The target is a DUF2533 family protein from Bacillaceae. Its site spans helices and adjoining loops, with a mix of charged and nonpolar side chains.

Target sequence: MSVHLQIADQIKKHRQAQKQFQQMDQKREAAIEKAVSEAKQGKPFTTTAINRITEEMNQLAKLYQLPTRKLVTVEMVKTYALRMQK

Starting antibody Fv: VH: QVQLVESGGGVVRPGRSLRLSCAASGFTFSSSDMNWVRQAPGKGLEWVAYIKKGGSEKYYRDSVKGRFTISRDDSKNTLYLQMNSLRTEDTAVYYCARLVLPMFYESPSPDEGNVWGLGTTVTVSS VL: DIVMTQSPLSLSVTPGEPASISCRSSQSLTRKDDFTFLDWYLQKPGHSPQLLIYLASNRFSGVPDRFSGSGSGTEYTLKISRVEAEDVGVYYCMQSLRVRYTFGQGTKLEIK

Structure prediction before any mutation:
């Protein structure tokens, strides 16, 4: 494979990774919002689904030098839910 | 390039209405919580209104509640502020702002951080 | 609403010297998870505000390391280790704990 084709292939892979990362981030945001909604209603919630996505995003981020995300704790969800209270 | 551009400011008499628009580009507007922040001449910053992504939750400072309405059109990447029953104390530069809470991020990139528009001037005078 | 109080309201500094700005909140901005929901902004003359420090002590991307934030509970400090001409403007603290954001009155920094 020529150097030209190798460079073009790496650019394509990086752009695909960025797109995948963005899609996972949207799913992570939705999972966070679900947990926050449950916290606001006093319902039980976990952060397991959020953090499964977070770990997958961080694996991709390390490979393609994308930004990493924090693991989300129950206390972080409670704090975020508090922000919407008067 | 991430950008917010306000428009719709002007000079009006008290009691009149104005509608401000804010055109967003360079980021996923539909996934962002959005705010209006104003600054009266020679004064400090004052938060005015907030709208959650999806538009389900809206909050206002007490002095504008019932007179101002924040809204969004995600298909047009545009934030709005409808300002009714304007008073002289509403005179200010109005900024459109994405204010991000980074508690869920390790290190937000520049594209994930706060963004402010250049502002649009509203003058309410007799 | 959470009241934010800054001091001083005006500060005149010789280039190369340090500067310190204080901010106080009417209720604690520190949560059980130790996050402190206090941000610092700089508004340079003729410009929109720009974020300097988030969550009390974290420098935002591109902010020089001469800027540092500290504090928890109800008292916070922004420090500039060596003031430069480009640092001129009005500094604001803002609480980000509640969506109904509130700002301090601003501190105008000038070069002597």
């Amino acid at each position: 494979m020529s150097v030209h084709l190798q460079i073009a292939d790496q650019i394509k892979k990086h752009r695909q990774a960025q797109k995948q990362f963005q899609q996972m981030d949207q799913k992570r945001e939705a999972a966070i919002e679900k947990a926050v909604s449950e916290a606001k209603q006093g319902k039980p919630f976990t952060t397991t689904a959020i953090n499964r996505i977070t770990e997958e995003m961080n694996q991709l981020a390390k490979l393609y030098q994308l930004p990493t995300r924090k693991l989300v704790t129950v206390e972080m969800v409670k704090t975020y839910a508090l922000r919407m209270q008067k | 390039q991430v950008q917010l551009v306000e428009s719709g400011g002007g000079v009006v008499r008290p009691g009149r209405s104005l509608r401000l628009s804010c055109a967003a580009s360079g980021f996923t507007f539909s996934s962002s919580d959005m705010n209006w922040v104003r600054q009266a001449p020679g004064k400090g910053l004052e938060w005015v209104a907030y709208i959650k992504k999806g538009g389900s939750e809206k909050y206002y400072r007490d002095s504008v509640k019932g007179r101002f309405t924040i809204s969004r059109d995600d298909s047009k990447n545009t934030l709005y502020l409808q300002m009714n029953s304007l008073r002289t104390e509403d005179t200010a530069v109005y900024y459109c702002a994405r204010l991000v809470l980074p508690m869920f991020y390790e290190s937000p990139s520049p594209d994930e951080g706060n963004v402010w528009g250049l502002g649009t001037t509203v003058t309410v005078s007799s | 609403d959470i009241v934010m109080t800054q001091s001083p309201l005006s500060l005149s500094v010789t280039p190369g010297e340090p500067a310190s700005i204080s901010c106080r909140s009417s209720q604690s901005l520190t949560r059980k998870d130790d996050f402190t929901f206090l941000d610092w902004y700089l508004q340079k003359p003729g410009h929109s505000p720009q974020l300097l420090i988030y969550l009390a002590s974290n420098r935002f991307s591109g902010v020089p390391d001469r800027f540092s934030g500290s504090g928890s509970g109800t008292e916070y400090t922004l420090k500039i280790s060596r003031v430069e001409a480009e640092d001129v403007g009005v500094y604001y603290c803002m609480q980000s704990l509640r969506v109904r954001y509130t700002f301090g009155q601003g501190t105008k920094l000038e070069i002597k």

All structures here are predicted, and every binding outcome is computed from them, not measured. Binder residues carry H: or L: for the heavy or light chain, target residues have no prefix, and numbering is sequential along each chain. Each trial alters the reference, the best design so far.

Up, down or flat: where does predicted binding go with H:Phe104 to Gln, H:Glu106 to Gln and H:Ser107 to Tyr? Far down. In the reference, H:Phe104 nestles among Ile32, Val72, Met76 and Tyr80, H:Glu106 lies along Thr68 to Lys70, and H:Ser107 has no steady partner. The variant cannot be placed reliably. Losing a ring from that hydrophobic patch is a plausible cause, though the swaps are not separated.

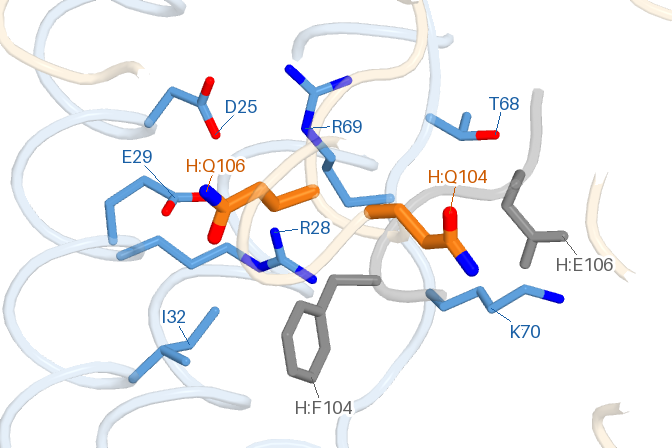
H:Phe104 to Gln and H:Glu106 to Gln, overlaid on the reference pose near Ile32 and Lys70, with old side chains gray, new ones orange and target residues blue. The close-ups each come from a single predicted structure, whose polar contacts are dashed; only those that persist from model to model count as bonds in the text.

How do H:Lys53 to His, H:Ser109 to Ile and L:Lys32 to Tyr change predicted affinity? They lower it sharply. H:Lys53 forms salt bridges with Glu29 and Glu33, H:Ser109 grazes Pro67, and L:Lys32 rests against Glu75. The variant's pose is uncertain, perhaps because it removes positive charges that face acidic residues.

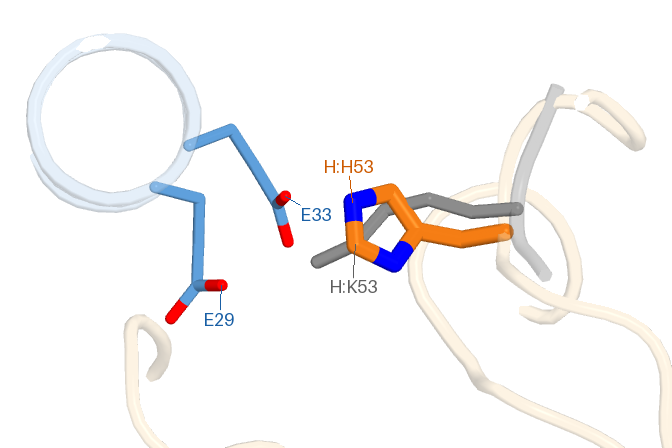
H:Lys53 to His, overlaid on the reference pose beside Glu29 and Glu33.

True or false: H:Tyr50 to Asp, H:Lys53 to Glu and H:Ser107 to Arg loosen predicted binding? True, and greatly. No dependable pose emerges. H:Tyr50 only brushes Met84 and H:Ser107 holds nothing, so suspicion falls on the charge reversal, which would set an acid against Glu29 and Glu33.

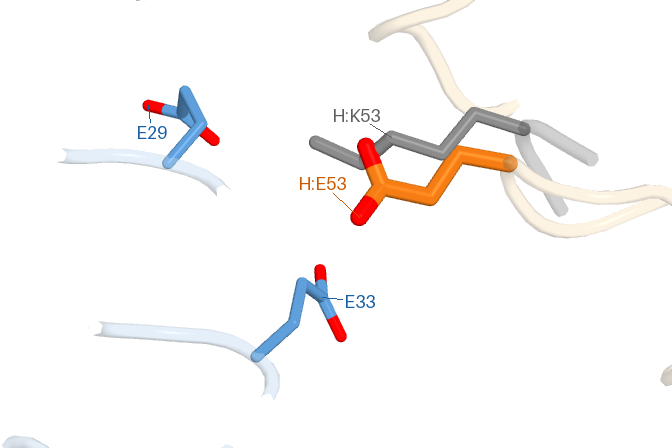
H:Lys53 to Glu, overlaid on the reference pose beside Glu29 and Glu33.

If the binder carried H:Glu106 to Leu, H:Ser107 to Gln and L:Phe37 to Thr, would binding strengthen? No, it is predicted to weaken greatly. The reference sets H:Glu106 against basic Arg69 and Lys70, and L:Phe37 against Thr79. Removing that charge and shrinking that ring could both matter, but the new complex is too uncertain to tell.

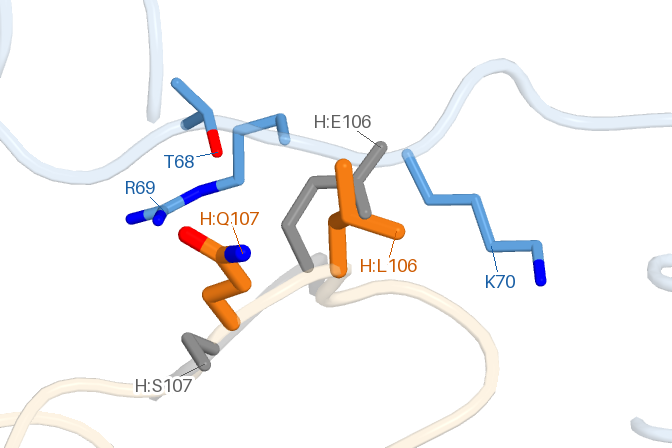
H:Glu106 to Leu and H:Ser107 to Gln, with Thr68, Arg69 and Lys70.

Does predicted binding go up, go down or stay flat with H:Asn114 to Asp, L:Asp33 to Ser and L:Asp34 to Gly? Up, and this becomes the reference. L:Ser33 keeps the contact with Glu75 and adds Met76, while the other swapped positions have no steady partner before or after. Shedding negative charge near Glu75 may outweigh the loss of L:Arg31's hydrogen bond to Thr79.

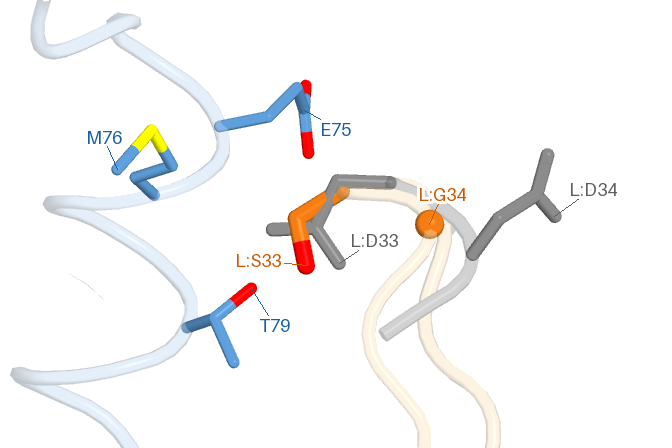
L:Asp33 to Ser and L:Asp34 to Gly, with Glu75, Met76 and Thr79.

What does H:Phe104 to Trp do to predicted affinity? It lowers it. Tryptophan keeps the same hydrophobic neighbors and the backbone hydrogen bonds to Arg28 and Lys70, so the contacts do not explain the drop. The larger ring may fit less comfortably at this CDR-H3 position.

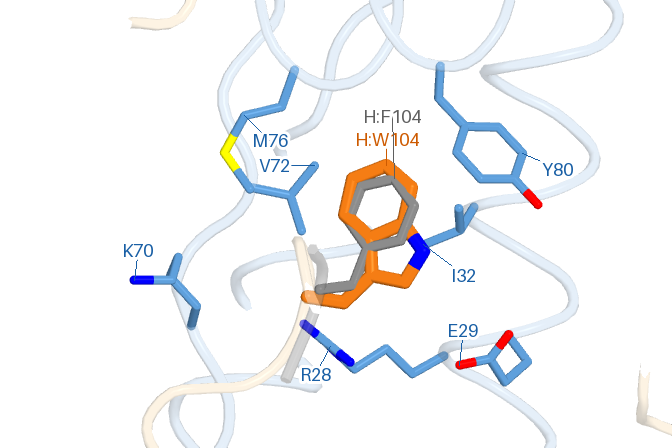
H:Phe104 to Trp among Ile32, Val72, Met76 and Tyr80.

True or false: with H:Glu57 to Asp, H:Met103 to Leu and H:Glu112 to Tyr, the binder holds less tightly? True, far less tightly in the prediction. H:Asp57 preserves the salt bridge to Lys40, but H:Leu103 keeps only Thr79, losing Met76 and Tyr80. H:Tyr112 trades a salt bridge with Arg69 for contact with Pro67. The lost packing and charge pairing may both contribute.

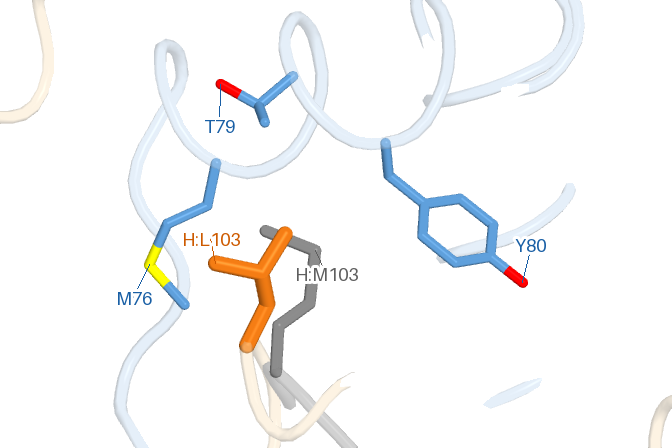
H:Met103 to Leu beside Met76, Thr79 and Tyr80.

Would H:Met103 to Asn, H:Glu106 to Tyr and L:Arg31 to Phe make binding stronger? No, predicted binding is much weaker. In the reference, H:Met103 covers Met76, Thr79 and Tyr80, H:Glu106 pairs with Lys70, and L:Arg31 touches Thr79. The variant finds no convincing placement; short, polar asparagine probably suits that largely nonpolar surface poorly.

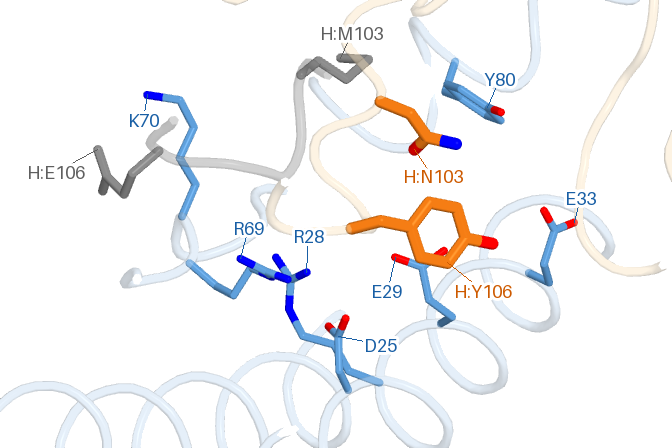
H:Glu106 to Tyr and H:Met103 to Asn, overlaid on the reference pose near Arg69, Lys70 and Tyr80.

Up, down or flat: what is predicted for H:Tyr105 to Phe, L:Arg31 to Lys and L:Arg98 to Gly? Flat, so the reference stays. The conservative swaps keep their contacts, H:Phe105 with Arg69 and L:Lys31 with Thr79. Glycine gives up a hydrogen bond to the Leu82 backbone, apparently at little net cost.

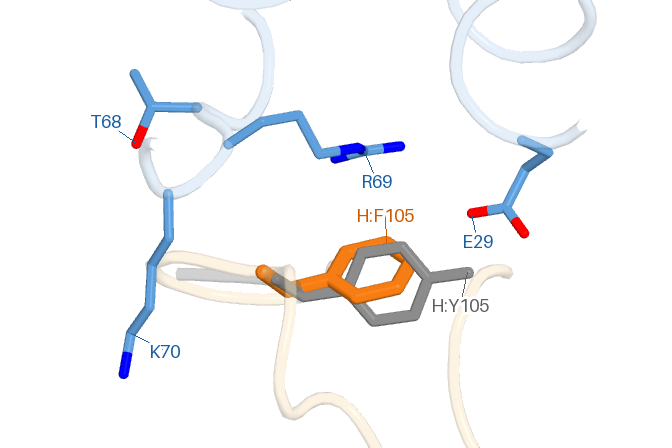
H:Tyr105 to Phe near Glu29 and Arg69.

How does H:Phe104 to Tyr change affinity? The prediction is that it falls. Tyrosine retains the backbone hydrogen bonds and the contacts with Ile32 and Val72, but loses Met76 and Tyr80. Its polar hydroxyl seems hard to accommodate in this patch.

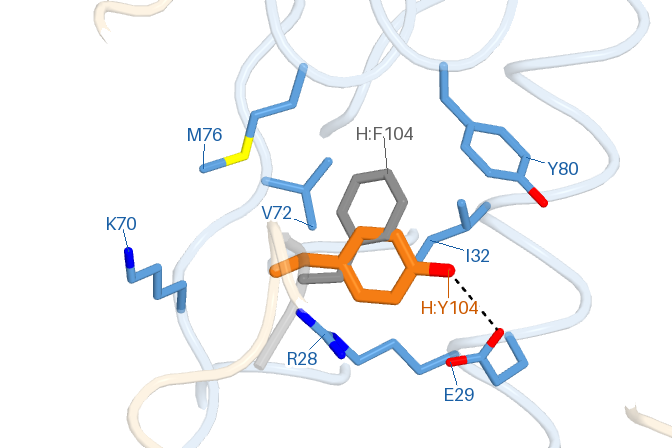
H:Phe104 to Tyr, with Ile32, Val72, Met76 and Tyr80.

True or false: L:Val99 to Ile binds less tightly than the reference? False; predicted binding is roughly equal, and valine stays. Both residues lie against Arg83 and Met84 and bond to Arg83 backbone to backbone. The extra carbon appears tolerated but finds no new partner.

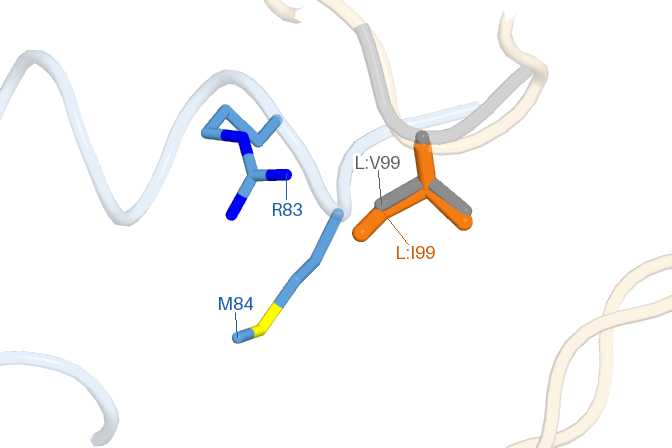
L:Val99 to Ile beside Arg83 and Met84.

If the binder carried H:Asp33 to Trp, H:Glu106 to Gln and L:Val99 to Gln, would it hold more strongly? No, it is predicted to weaken. H:Trp33 settles against Met84, while L:Gln99 leaves Met84 and adds a hydrogen bond to Arg83. H:Gln106 gains a backbone bond to Thr68 but loses the Lys70 salt bridge, and H:Lys52 loses its bridge to Glu33. The gains seemingly fail to cover the losses.

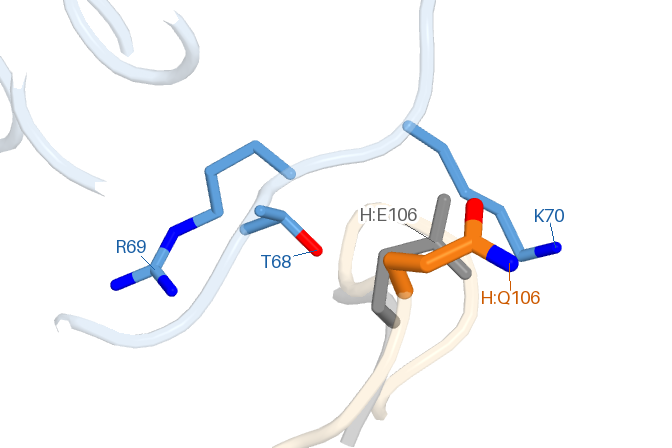
H:Glu106 to Gln beside Thr68, Arg69 and Lys70.

Is predicted binding up, down or flat with H:Pro102 to Phe? Up, and the swap joins the reference. Neither residue steadily touches the target, but H:Ser107 gains backbone hydrogen bonds with Thr68, and H:Lys52 reaches Met84. Proline restricts the backbone, so replacing it may let CDR-H3 settle more favorably.

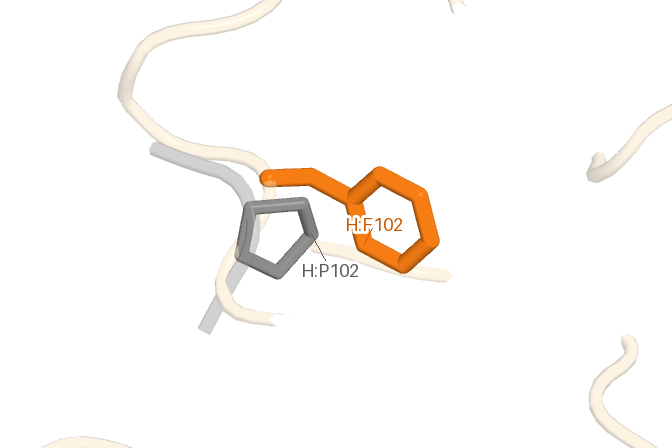
H:Pro102 to Phe, with no target residue close enough to draw.

How does predicted affinity respond to H:Glu57 to Asp, H:Glu112 to Asp and L:Tyr101 to Trp? It drops. H:Asp57 loses the Lys40 salt bridge this time, and H:Asp112 keeps its bridge to Arg69 but leaves Pro67. L:Trp101 lacks tyrosine's hydrogen bond to Arg83. Shorter acids and a missing hydroxyl may leave these partners harder to reach.

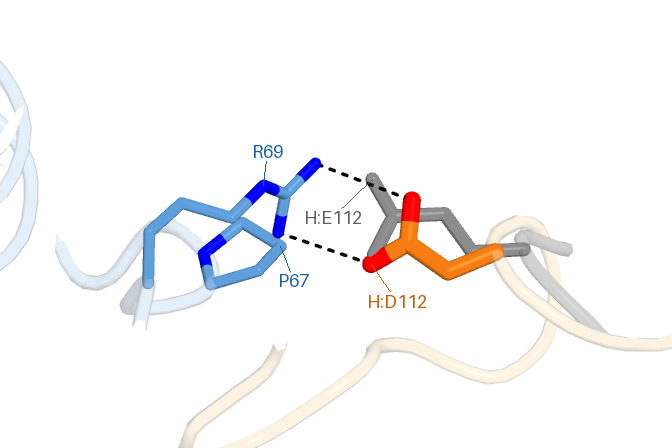
H:Glu112 to Asp, with Pro67 and Arg69.

True or false: H:Phe104 to Asp weakens predicted binding? True, by a wide margin. Aspartate makes a salt bridge with Arg28 and a hydrogen bond to Tyr80, yet abandons the packing against Ile32, Val72, Met76 and Tyr80. New polar bonds apparently cannot repay the loss of buried hydrophobic surface.

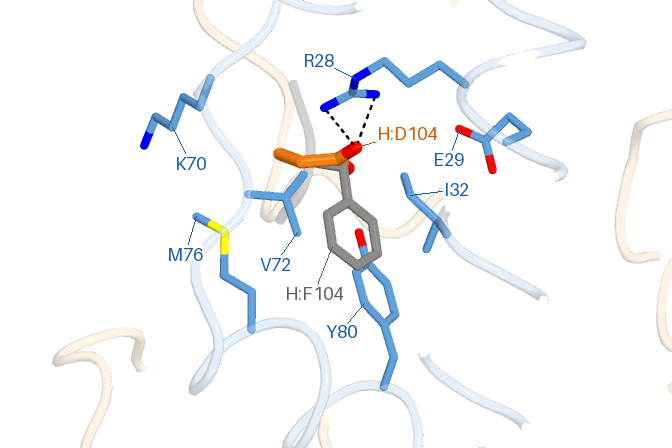
H:Phe104 to Asp, with Arg28, Ile32, Val72, Met76 and Tyr80.

Would binding strengthen with H:Met103 to Leu, L:Arg31 to Gln and L:Phe35 to Leu? No, it is predicted to stay about the same, and the swaps are not kept. H:Leu103 here holds Met76 and Tyr80 but loses Thr79, L:Gln31 keeps Thr79 but loses Leu82, and L:Leu35 leaves Met76 and only skims Lys70. New contacts elsewhere, including a salt bridge from H:Asp62 to Lys86, may compensate.

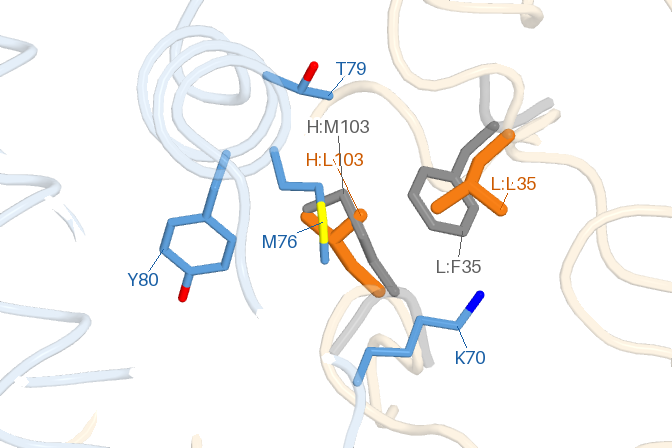
H:Met103 to Leu and L:Phe35 to Leu, with Lys70, Met76, Thr79 and Tyr80.

Up, down or flat: how do H:Phe104 to Pro, L:Lys32 to Val and L:Val99 to Gly move predicted binding? Steeply down. The swaps remove side chains that meet the hydrophobic patch, Glu75 and Met84, and no trustworthy pose remains. Proline also lacks a backbone NH, which could disrupt the hydrogen bonding at H:104.

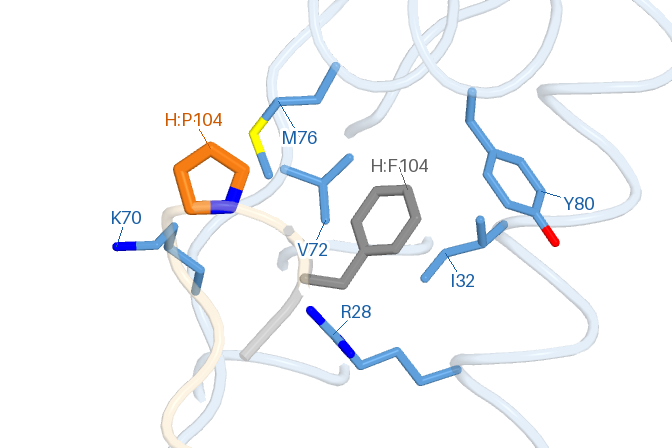
H:Phe104 to Pro, overlaid on the reference pose near Arg28, Ile32, Lys70 and Tyr80.

How do H:Ser31 to Tyr, H:Tyr59 to Asp and L:Phe35 to Ile change predicted affinity? They raise it, giving a new reference. Where serine hardly reaches Gln26, H:Tyr31 lies against it and forms a hydrogen bond. H:Asp59 gives up a hydrogen bond to the Met84 backbone and close contact with Met84 and Lys86, while L:Ile35 keeps Met76 but loses Lys70. The Gln26 contact may drive the gain, though no variant isolates it.

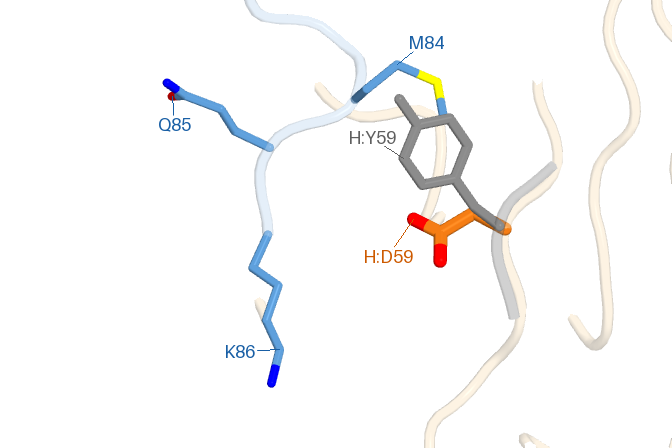
H:Tyr59 to Asp, with Met84, Gln85 and Lys86.

Which design ranks best overall? This last one, predicted to bind far better than the start. It carries H:Ser31 to Tyr, H:Tyr59 to Asp, H:Pro102 to Phe, H:Asn114 to Asp, L:Asp33 to Ser, L:Asp34 to Gly and L:Phe35 to Ile.

Its sequence: VH: QVQLVESGGGVVRPGRSLRLSCAASGFTFSYSDMNWVRQAPGKGLEWVAYIKKGGSEKDYRDSVKGRFTISRDDSKNTLYLQMNSLRTEDTAVYYCARLVLFMFYESPSPDEGDVWGLGTTVTVSS VL: DIVMTQSPLSLSVTPGEPASISCRSSQSLTRKSGITFLDWYLQKPGHSPQLLIYLASNRFSGVPDRFSGSGSGTEYTLKISRVEAEDVGVYYCMQSLRVRYTFGQGTKLEIK

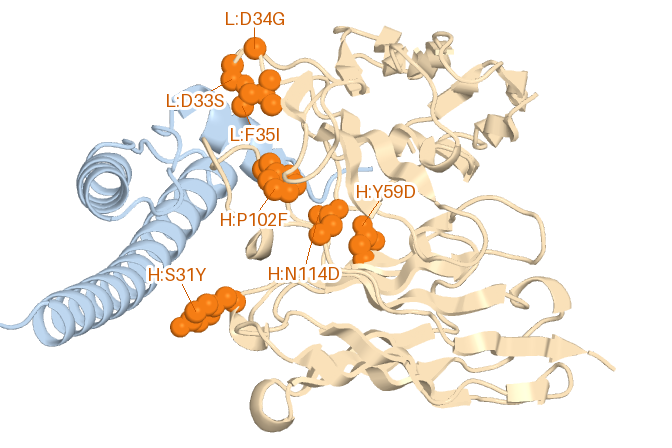
The final complex, with the target pale blue, the binder pale orange and side chains that differ from the start as orange spheres.

What does this target want from a binder? The predictions most clearly favor phenylalanine at H:104, against Ile32, Val72, Met76 and Tyr80; tryptophan, tyrosine and especially aspartate each do worse. They also favor phenylalanine over proline at H:102, probably for loop shape, and accept valine or isoleucine at L:99.

Less certainly, since the swaps come in groups, they favor a nonpolar H:103 that reaches Met76 and Tyr80, tyrosines at H:31 and L:101 for Gln26 and Arg83, and small neutral residues at L:33 and L:34. They also lean toward complementary charges, with lysine at H:53 facing Glu29 and glutamates at H:57, H:106 and H:112 facing Lys40 and the Arg69 loop. By these predictions, avoid reversing or removing those charges, and avoid trading the central hydrophobic packing for polar bonds.